# A helical minibinder against a YtkA-like domain

An arginine projects from a loop of the target, with a lysine beside it and a patch of hydrophobic strand residues nearby. The target is a YtkA-like domain-containing protein from unclassified Elusimicrobiota, and the binder is a three-helix protein of 94 residues. All structures and changes in binding described here are computed, and none is confirmed by measurement.

Target: MKKVLIGMTLLPVLFACSKGPGQPPSEGDLRSGPAAAAVLEEGEKTALPDGGYFTWKFSEKPKLGVIIINLQAFGPDGKPDTAYGLVGEFGMPSMKYHDSGPKPFILSRKGHYLLPVEFSMAGEWEIVIRVSREGKEIYEGRKLLTI

Starting binder: SMSKEELKVLKAYKEQTLDFQEYVDDFEDYLEENKSKNKPEIKKYLKESMIKELTFNQKPEASKKQKQDMMKYLQKTQKKLEGYADKIEEEAKQ

Predicted starting complex, target first:
């Protein structure tokens, strides 16, 4: 019977008509910009420009099928924080027309950000994590891996 | 735009998914604190159940019926996990 929280959290924002960060269709895997300097590593703290940070892990060793990314974010005060907007993309760099497009992370009641990622075939994959605060993107990082 | 009935189902579904996610997370902690001969099977079941819920959650255009069907699935899943918890507690009394 724990009904009260859900309706308010999910309706306003994270999806569709609101600005999902104003999305141009993703067209290439590699774009100019700071993404080349920001490499994500599983389990390590990733600093954010506002003084916060996040860590992330796969739910299991990546393989064919669907794997969950679990991300924890911490604000500049060092405390767990759920005010960040998190969007992920995943795809194969060699197959430009078969990427996921932007997908919002799902915020759990315990404050973890969750994203299911589908690895549909063997090969090289790229995961992009974009972080925003107050509607403004502040960080983009990438992880390359082979399935 | 959503009808009043669709909005009511959406609200119930969102609350139930949050409750389910929390239940699974708590069950994983419970499983790590307790010995069981079925632990690998239970871990696999937890993971598959969470993946199914999260994958469905990313479908912004799910119908009222699809949401209702997922809520039934989540209820059945919690019931099965309660059964696993019962088995773990029976083993612990031995």

Initially, binder helix 1 forms salt bridges from D19 and E22 to that arginine, target R109, and from D25 and D26 to target K110. Helix 2 lays M50, I51, L54, N57 and Q58 across a strand surface made of target V66, I68, I106, L114 and P116. Each variant mutates the parent, the best binder up to that point.

## The helical bundle and the basic loop

With F27Y and K64Q, the binder is predicted to bind more loosely. Neither original residue, in helices 1 and 3 respectively, touches the target steadily, and the variant has no reliable pose. The contacts do not explain the loss.

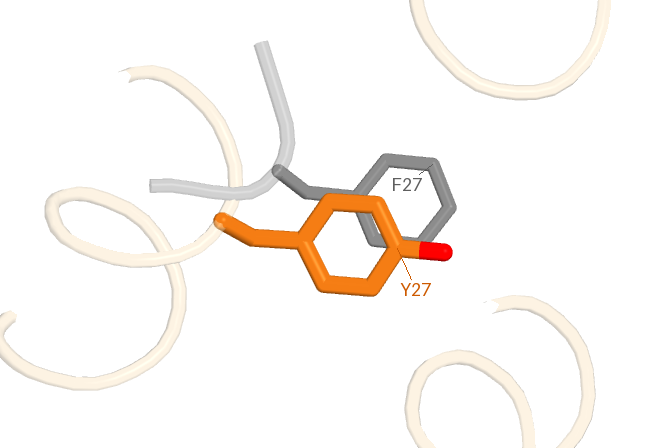
F27Y, with no target residue near enough to draw; close-ups show old side chains in gray, new ones in orange and target residues in blue. Each close-up shows one of several predicted models, with close polar atoms joined by dashes; the text follows the consensus of the predictions, so the two can differ.

The Y45L and D86E variant is expected to bind more strongly and becomes the parent. These positions in helices 2 and 3 lack steady target contacts before and after. The pose shifts, so the benefit may be indirect.

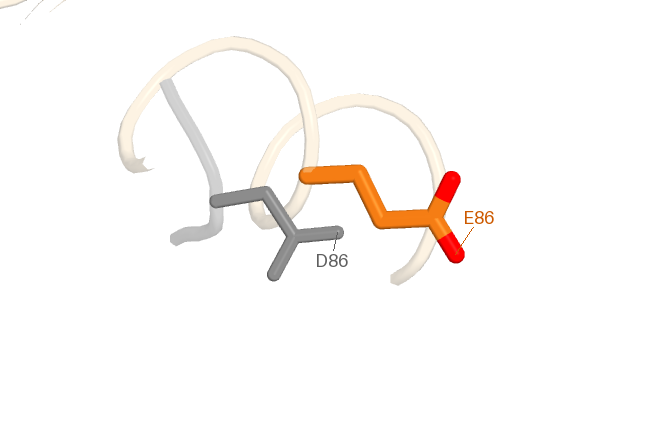
D86E, with no target residue near enough to draw.

For D26N with Q68E, the computed result is a large loss. Binder D26 pairs with target K110 in the parent, whereas Q68 in helix 3 has no steady partner. Neutralizing the aspartate plausibly contributes, but the variant cannot be placed with confidence.

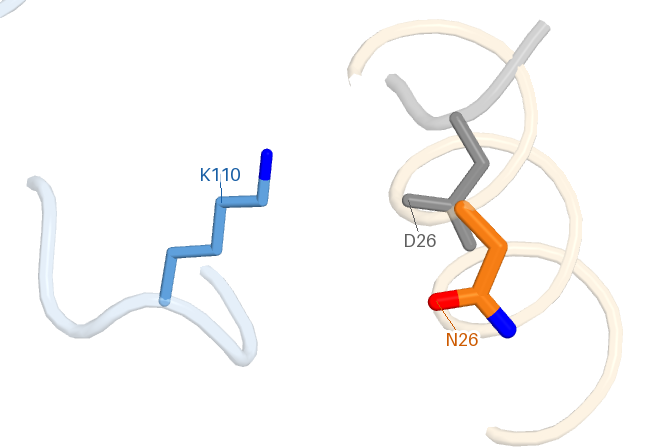
D26N beside target K110.

## The strand surface and its rim

M50I with I51R gives a large predicted drop in affinity. In the parent, both binder residues rest on target I68, and I51 also meets V66. No dependable pose emerges, although a charged arginine would seem ill suited to that nonpolar surface.

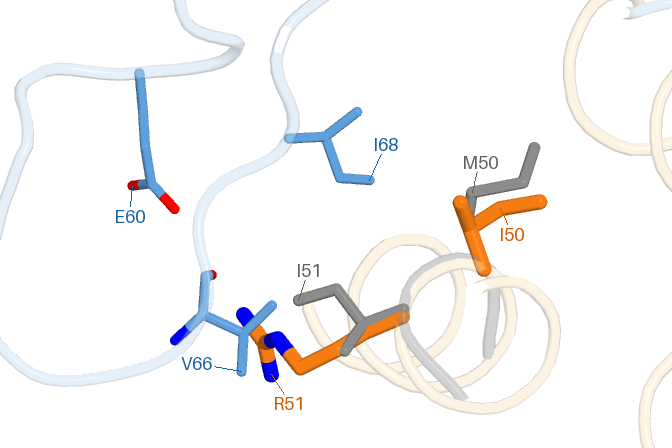
I51R and M50I near target E60, V66 and I68, with the variant laid onto the parent's pose.

The modelled effect of L18Y and Q21T is a sharp reduction in binding. Binder L18 lies against target R109, and Q21 grazes I106 and S108. The tyrosine may be awkward to accommodate, but the uncertain pose leaves the cause open.

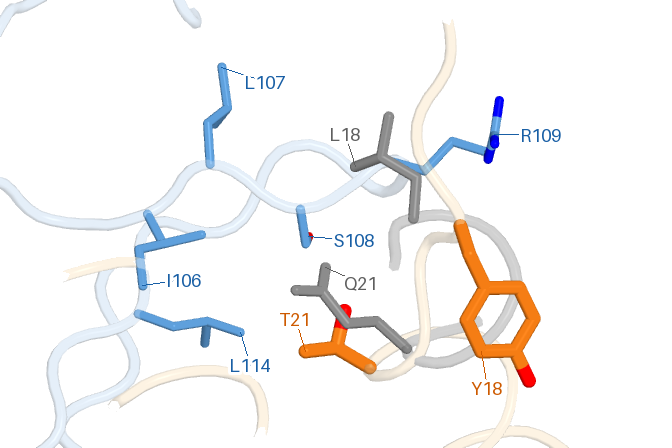
L18Y and Q21T near target I106, S108 and R109, with the variant laid onto the parent's pose.

With V9I and T55R, the binder is predicted to bind about as before, and the parent stays. Position 9 remains without steady contact. Binder T55 only brushes target P116, whereas R55 packs on V66 and pairs with E118. In the shifted pose, binder K47 gains a hydrogen bond to the V66 backbone and Q58 reaches P104, but D26 loses its salt bridge to K110. These changes may cancel.

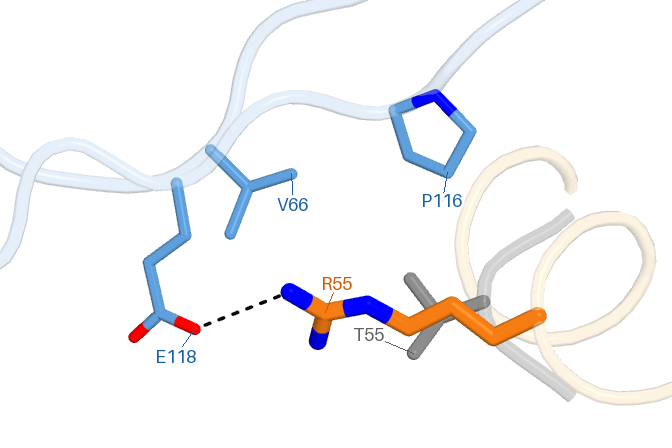
T55R with target V66, P116 and E118.

The Q21L and M50K variant is expected to bind far more strongly and becomes the parent. Binder L21 lightly touches target I106 and L114, where glutamine grazed I106 and S108. K50 packs on I68 as methionine did, presumably through the nonpolar part of its chain. Binder E22 gains packing on R109, while Q58 leaves I106. Leucine may suit the hydrophobic rim better, but neither mutation is isolated, and the contact changes are modest for so large a gain.

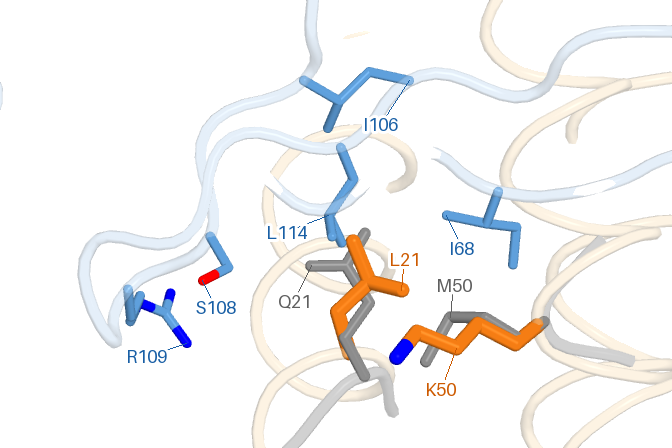
M50K and Q21L with target I68, I106, S108, R109 and L114.

## Helix 1 along R109 and K110

For D26N with N38L, the computed result is a loss of binding. The pose shifts, and the salt bridge from binder position 26 to target K110 becomes a hydrogen bond. Loop position 38 makes no steady contact either way. D26N has now accompanied a loss with two different partners, suggesting that the charge matters.

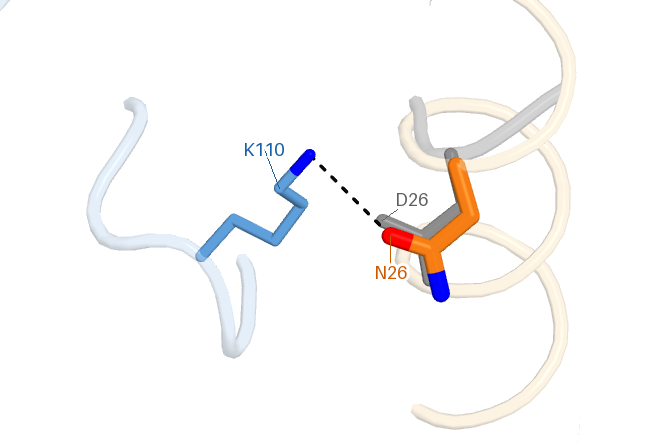
D26N beside target K110, with the parent laid onto the new pose.

E22R with D26E gives a large predicted drop in affinity. Binder E22 packs on target R109 and K110 and pairs with R109; in the shifted pose, R22 keeps only the R109 packing. E26 is still acidic but no longer holds K110. Adding positive charge beside a basic loop is probably unfavorable, and side-chain length may matter at 26.

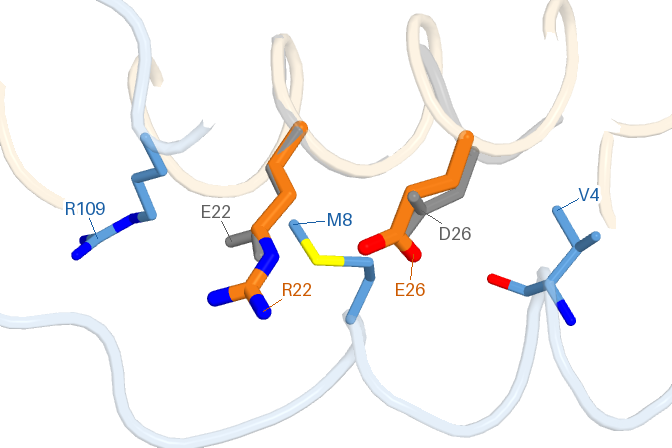
E22R and D26E with target V4, M8 and R109, with the parent laid onto the new pose.

The modelled effect of L18V and D19E is a steep reduction in binding. Binder V18 still packs on target R109, but E19 loses the salt bridge that aspartate made. The pose shifts, and binder E15 also loses its bridge to R109. Even conservative mutations appear able to disturb the arrangement around this arginine.

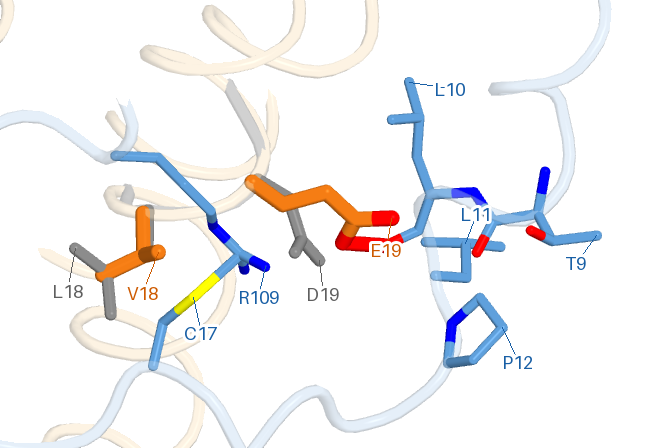
D19E and L18V with target L10, L11 and R109, with the parent laid onto the new pose.

## Helix 2 and its surroundings

With K47Q and I51T, the binder is predicted to bind more loosely. Binder Q47 trades a salt bridge with target E60 for hydrogen bonds to S59 and E60, and removes a like charge near K63. T51 still meets V66 and I68, but is smaller and more polar than isoleucine. Either the lost charge pair or poorer hydrophobic cover could be responsible.

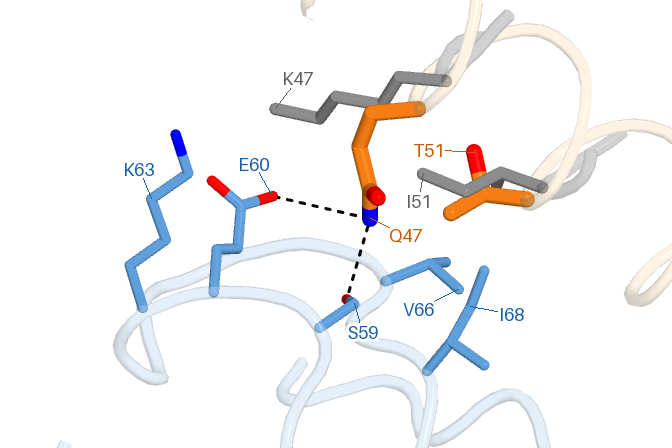
K47Q and I51T with target S59, E60, K63, V66 and I68.

The E53M and K67M variant is expected to bind more strongly and becomes the parent. Neither position, in helices 2 and 3, contacts the target steadily before or after, but the pose shifts. Binder E15 gains a backbone hydrogen bond with target R109, F20 meets M8, and Q58 moves from K103 back to I106. E22 loses its salt bridge to R109. The gain may come indirectly from this reseating.

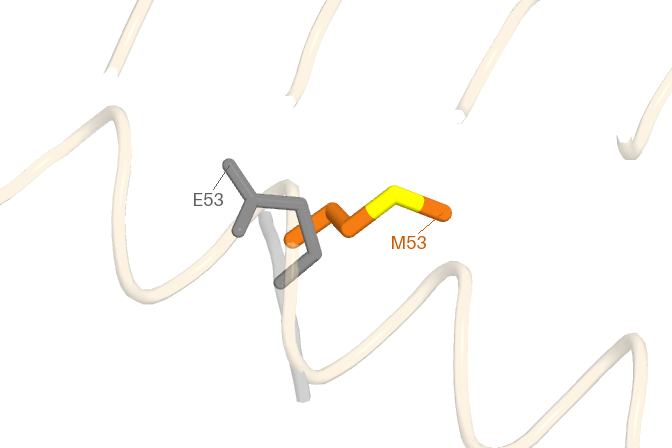
E53M, with the parent laid onto the new pose and no target residue near enough to draw.

For I51F with Q58M, the computed result is a large loss. The binder adopts a different pose, though F51 still covers target V66 and I68. M58 gives up glutamine's contact with I106 and hydrogen bond to the P104 backbone, packing instead on K103, L115 and P116. The bulky ring or the flexible methionine may fit the strands poorly.

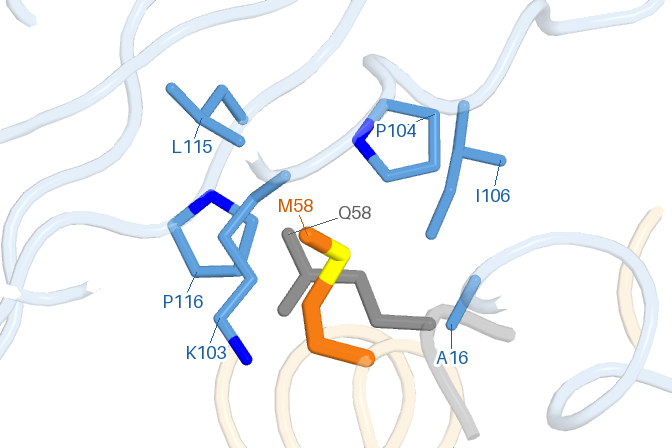
Q58M with target K103, P104, I106, L115 and P116, with the parent laid onto the new pose.

E22A with L54F gives a large predicted drop in affinity, with no trustworthy pose. In the parent, binder E22 lies along target R109 and K110, and L54 sits among I68, I106, L114 and P116. Alanine probably forfeits packing, while phenylalanine may crowd the center of the patch.

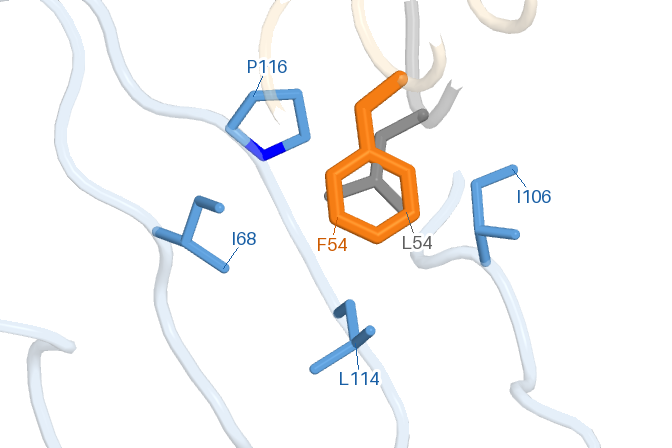
L54F among target I68, I106, L114 and P116, with the variant laid onto the parent's pose.

The modelled effect of D19Y and Q58L on binding is roughly neutral, and the parent stays. Binder Y19 replaces the salt bridge to target R109 with packing and a hydrogen bond. L58 loses the hydrogen bond to P104 but packs on P104, I106 and P116. As the pose shifts, binder E22 regains its R109 salt bridge, Y13 and Y30 meet target V13 and L5 respectively, and E15 loses its backbone hydrogen bond. The new contacts apparently offset those lost.

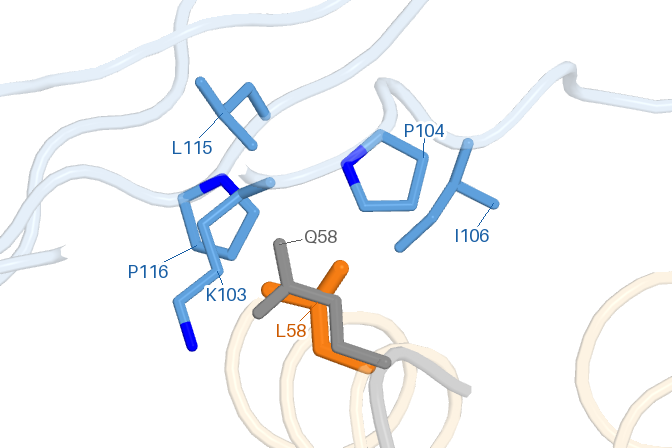
Q58L with target K103, P104, I106, L115 and P116.

## The residues surrounding R109

With E15D and E22Y, the binder is predicted to bind far more loosely. The shorter D15 loses both the salt bridge and the backbone hydrogen bond to target R109, and Y22 packs on R109 but not K110. In the shifted pose, binder Q58 reaches K103, while L18 and D19 also release R109. Loss of this cluster is a likely cause.

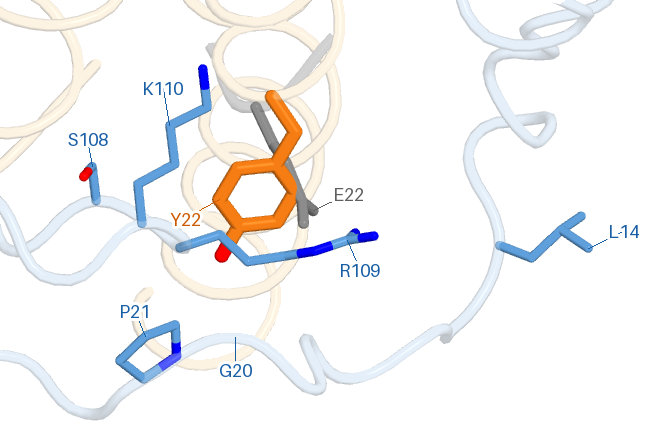
E22Y with target S108, R109 and K110.

The E15R and L18Y variant is expected to bind more weakly. Binder R15 replaces glutamate's bonds to target R109 with a nearby like charge. Y18 extends the packing from R109 to I106, L107 and S108, and hydrogen bonds to the L107 backbone. The pose shifts: binder Y23 engages V4, E22 pairs with R109 but leaves K110, and N57 leaves I106. Repulsion may outweigh the added contacts, although L18Y also appeared in an earlier loss.

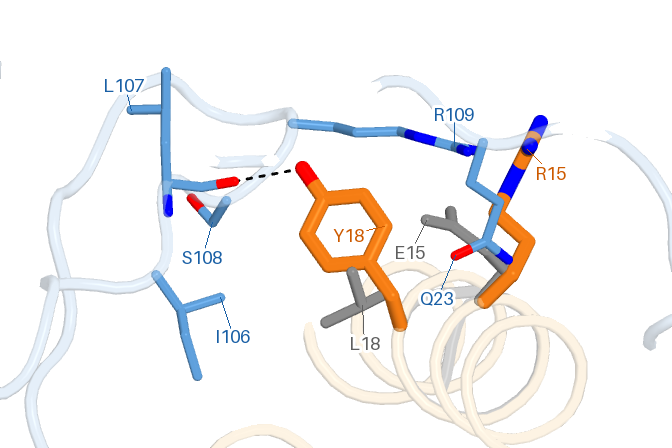
L18Y and E15R with target I106, L107, S108 and R109, with the parent laid onto the new pose.

## What the target wants

The best design carries Q21L, Y45L, M50K, E53M, K67M and D86E. It is predicted to bind far better than the starting binder, with a confidently modelled interface.

Final binder: SMSKEELKVLKAYKEQTLDFLEYVDDFEDYLEENKSKNKPEIKKLLKESKIKMLTFNQKPEASKKQMQDMMKYLQKTQKKLEGYAEKIEEEAKQ

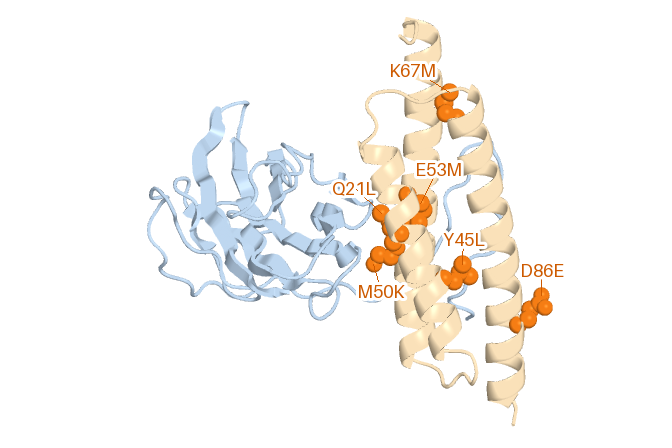
The final complex, with the target pale blue, the binder pale orange and side chains that differ from the start as orange spheres.

Because mutations come in pairs, preferences at single positions are inferences. At the basic loop, the predictions favor an acidic helix 1, with binder E15 and D19 pairing with target R109, D26 and D29 pairing with K110, and L18 and E22 packing alongside. Length appears to matter as well as charge, since swaps between aspartate and glutamate at 15, 19 and 26 all accompany losses. Tyrosine appears tolerable at 19.

On the strands, the predictions favor medium aliphatic side chains: binder I51 over target V66 and I68, L54 at the center, and L21 at the rim. Binder K50 can cover I68, K47 pairs with E60, and glutamine or leucine at 58 covers I106 and P116. Positions without target contact also merit variation.

The predictions argue against arginine at binder positions 15 and 22, a neutral residue at 26, polar or charged residues at 51, and aromatic rings at 18, 22, 51 and 54.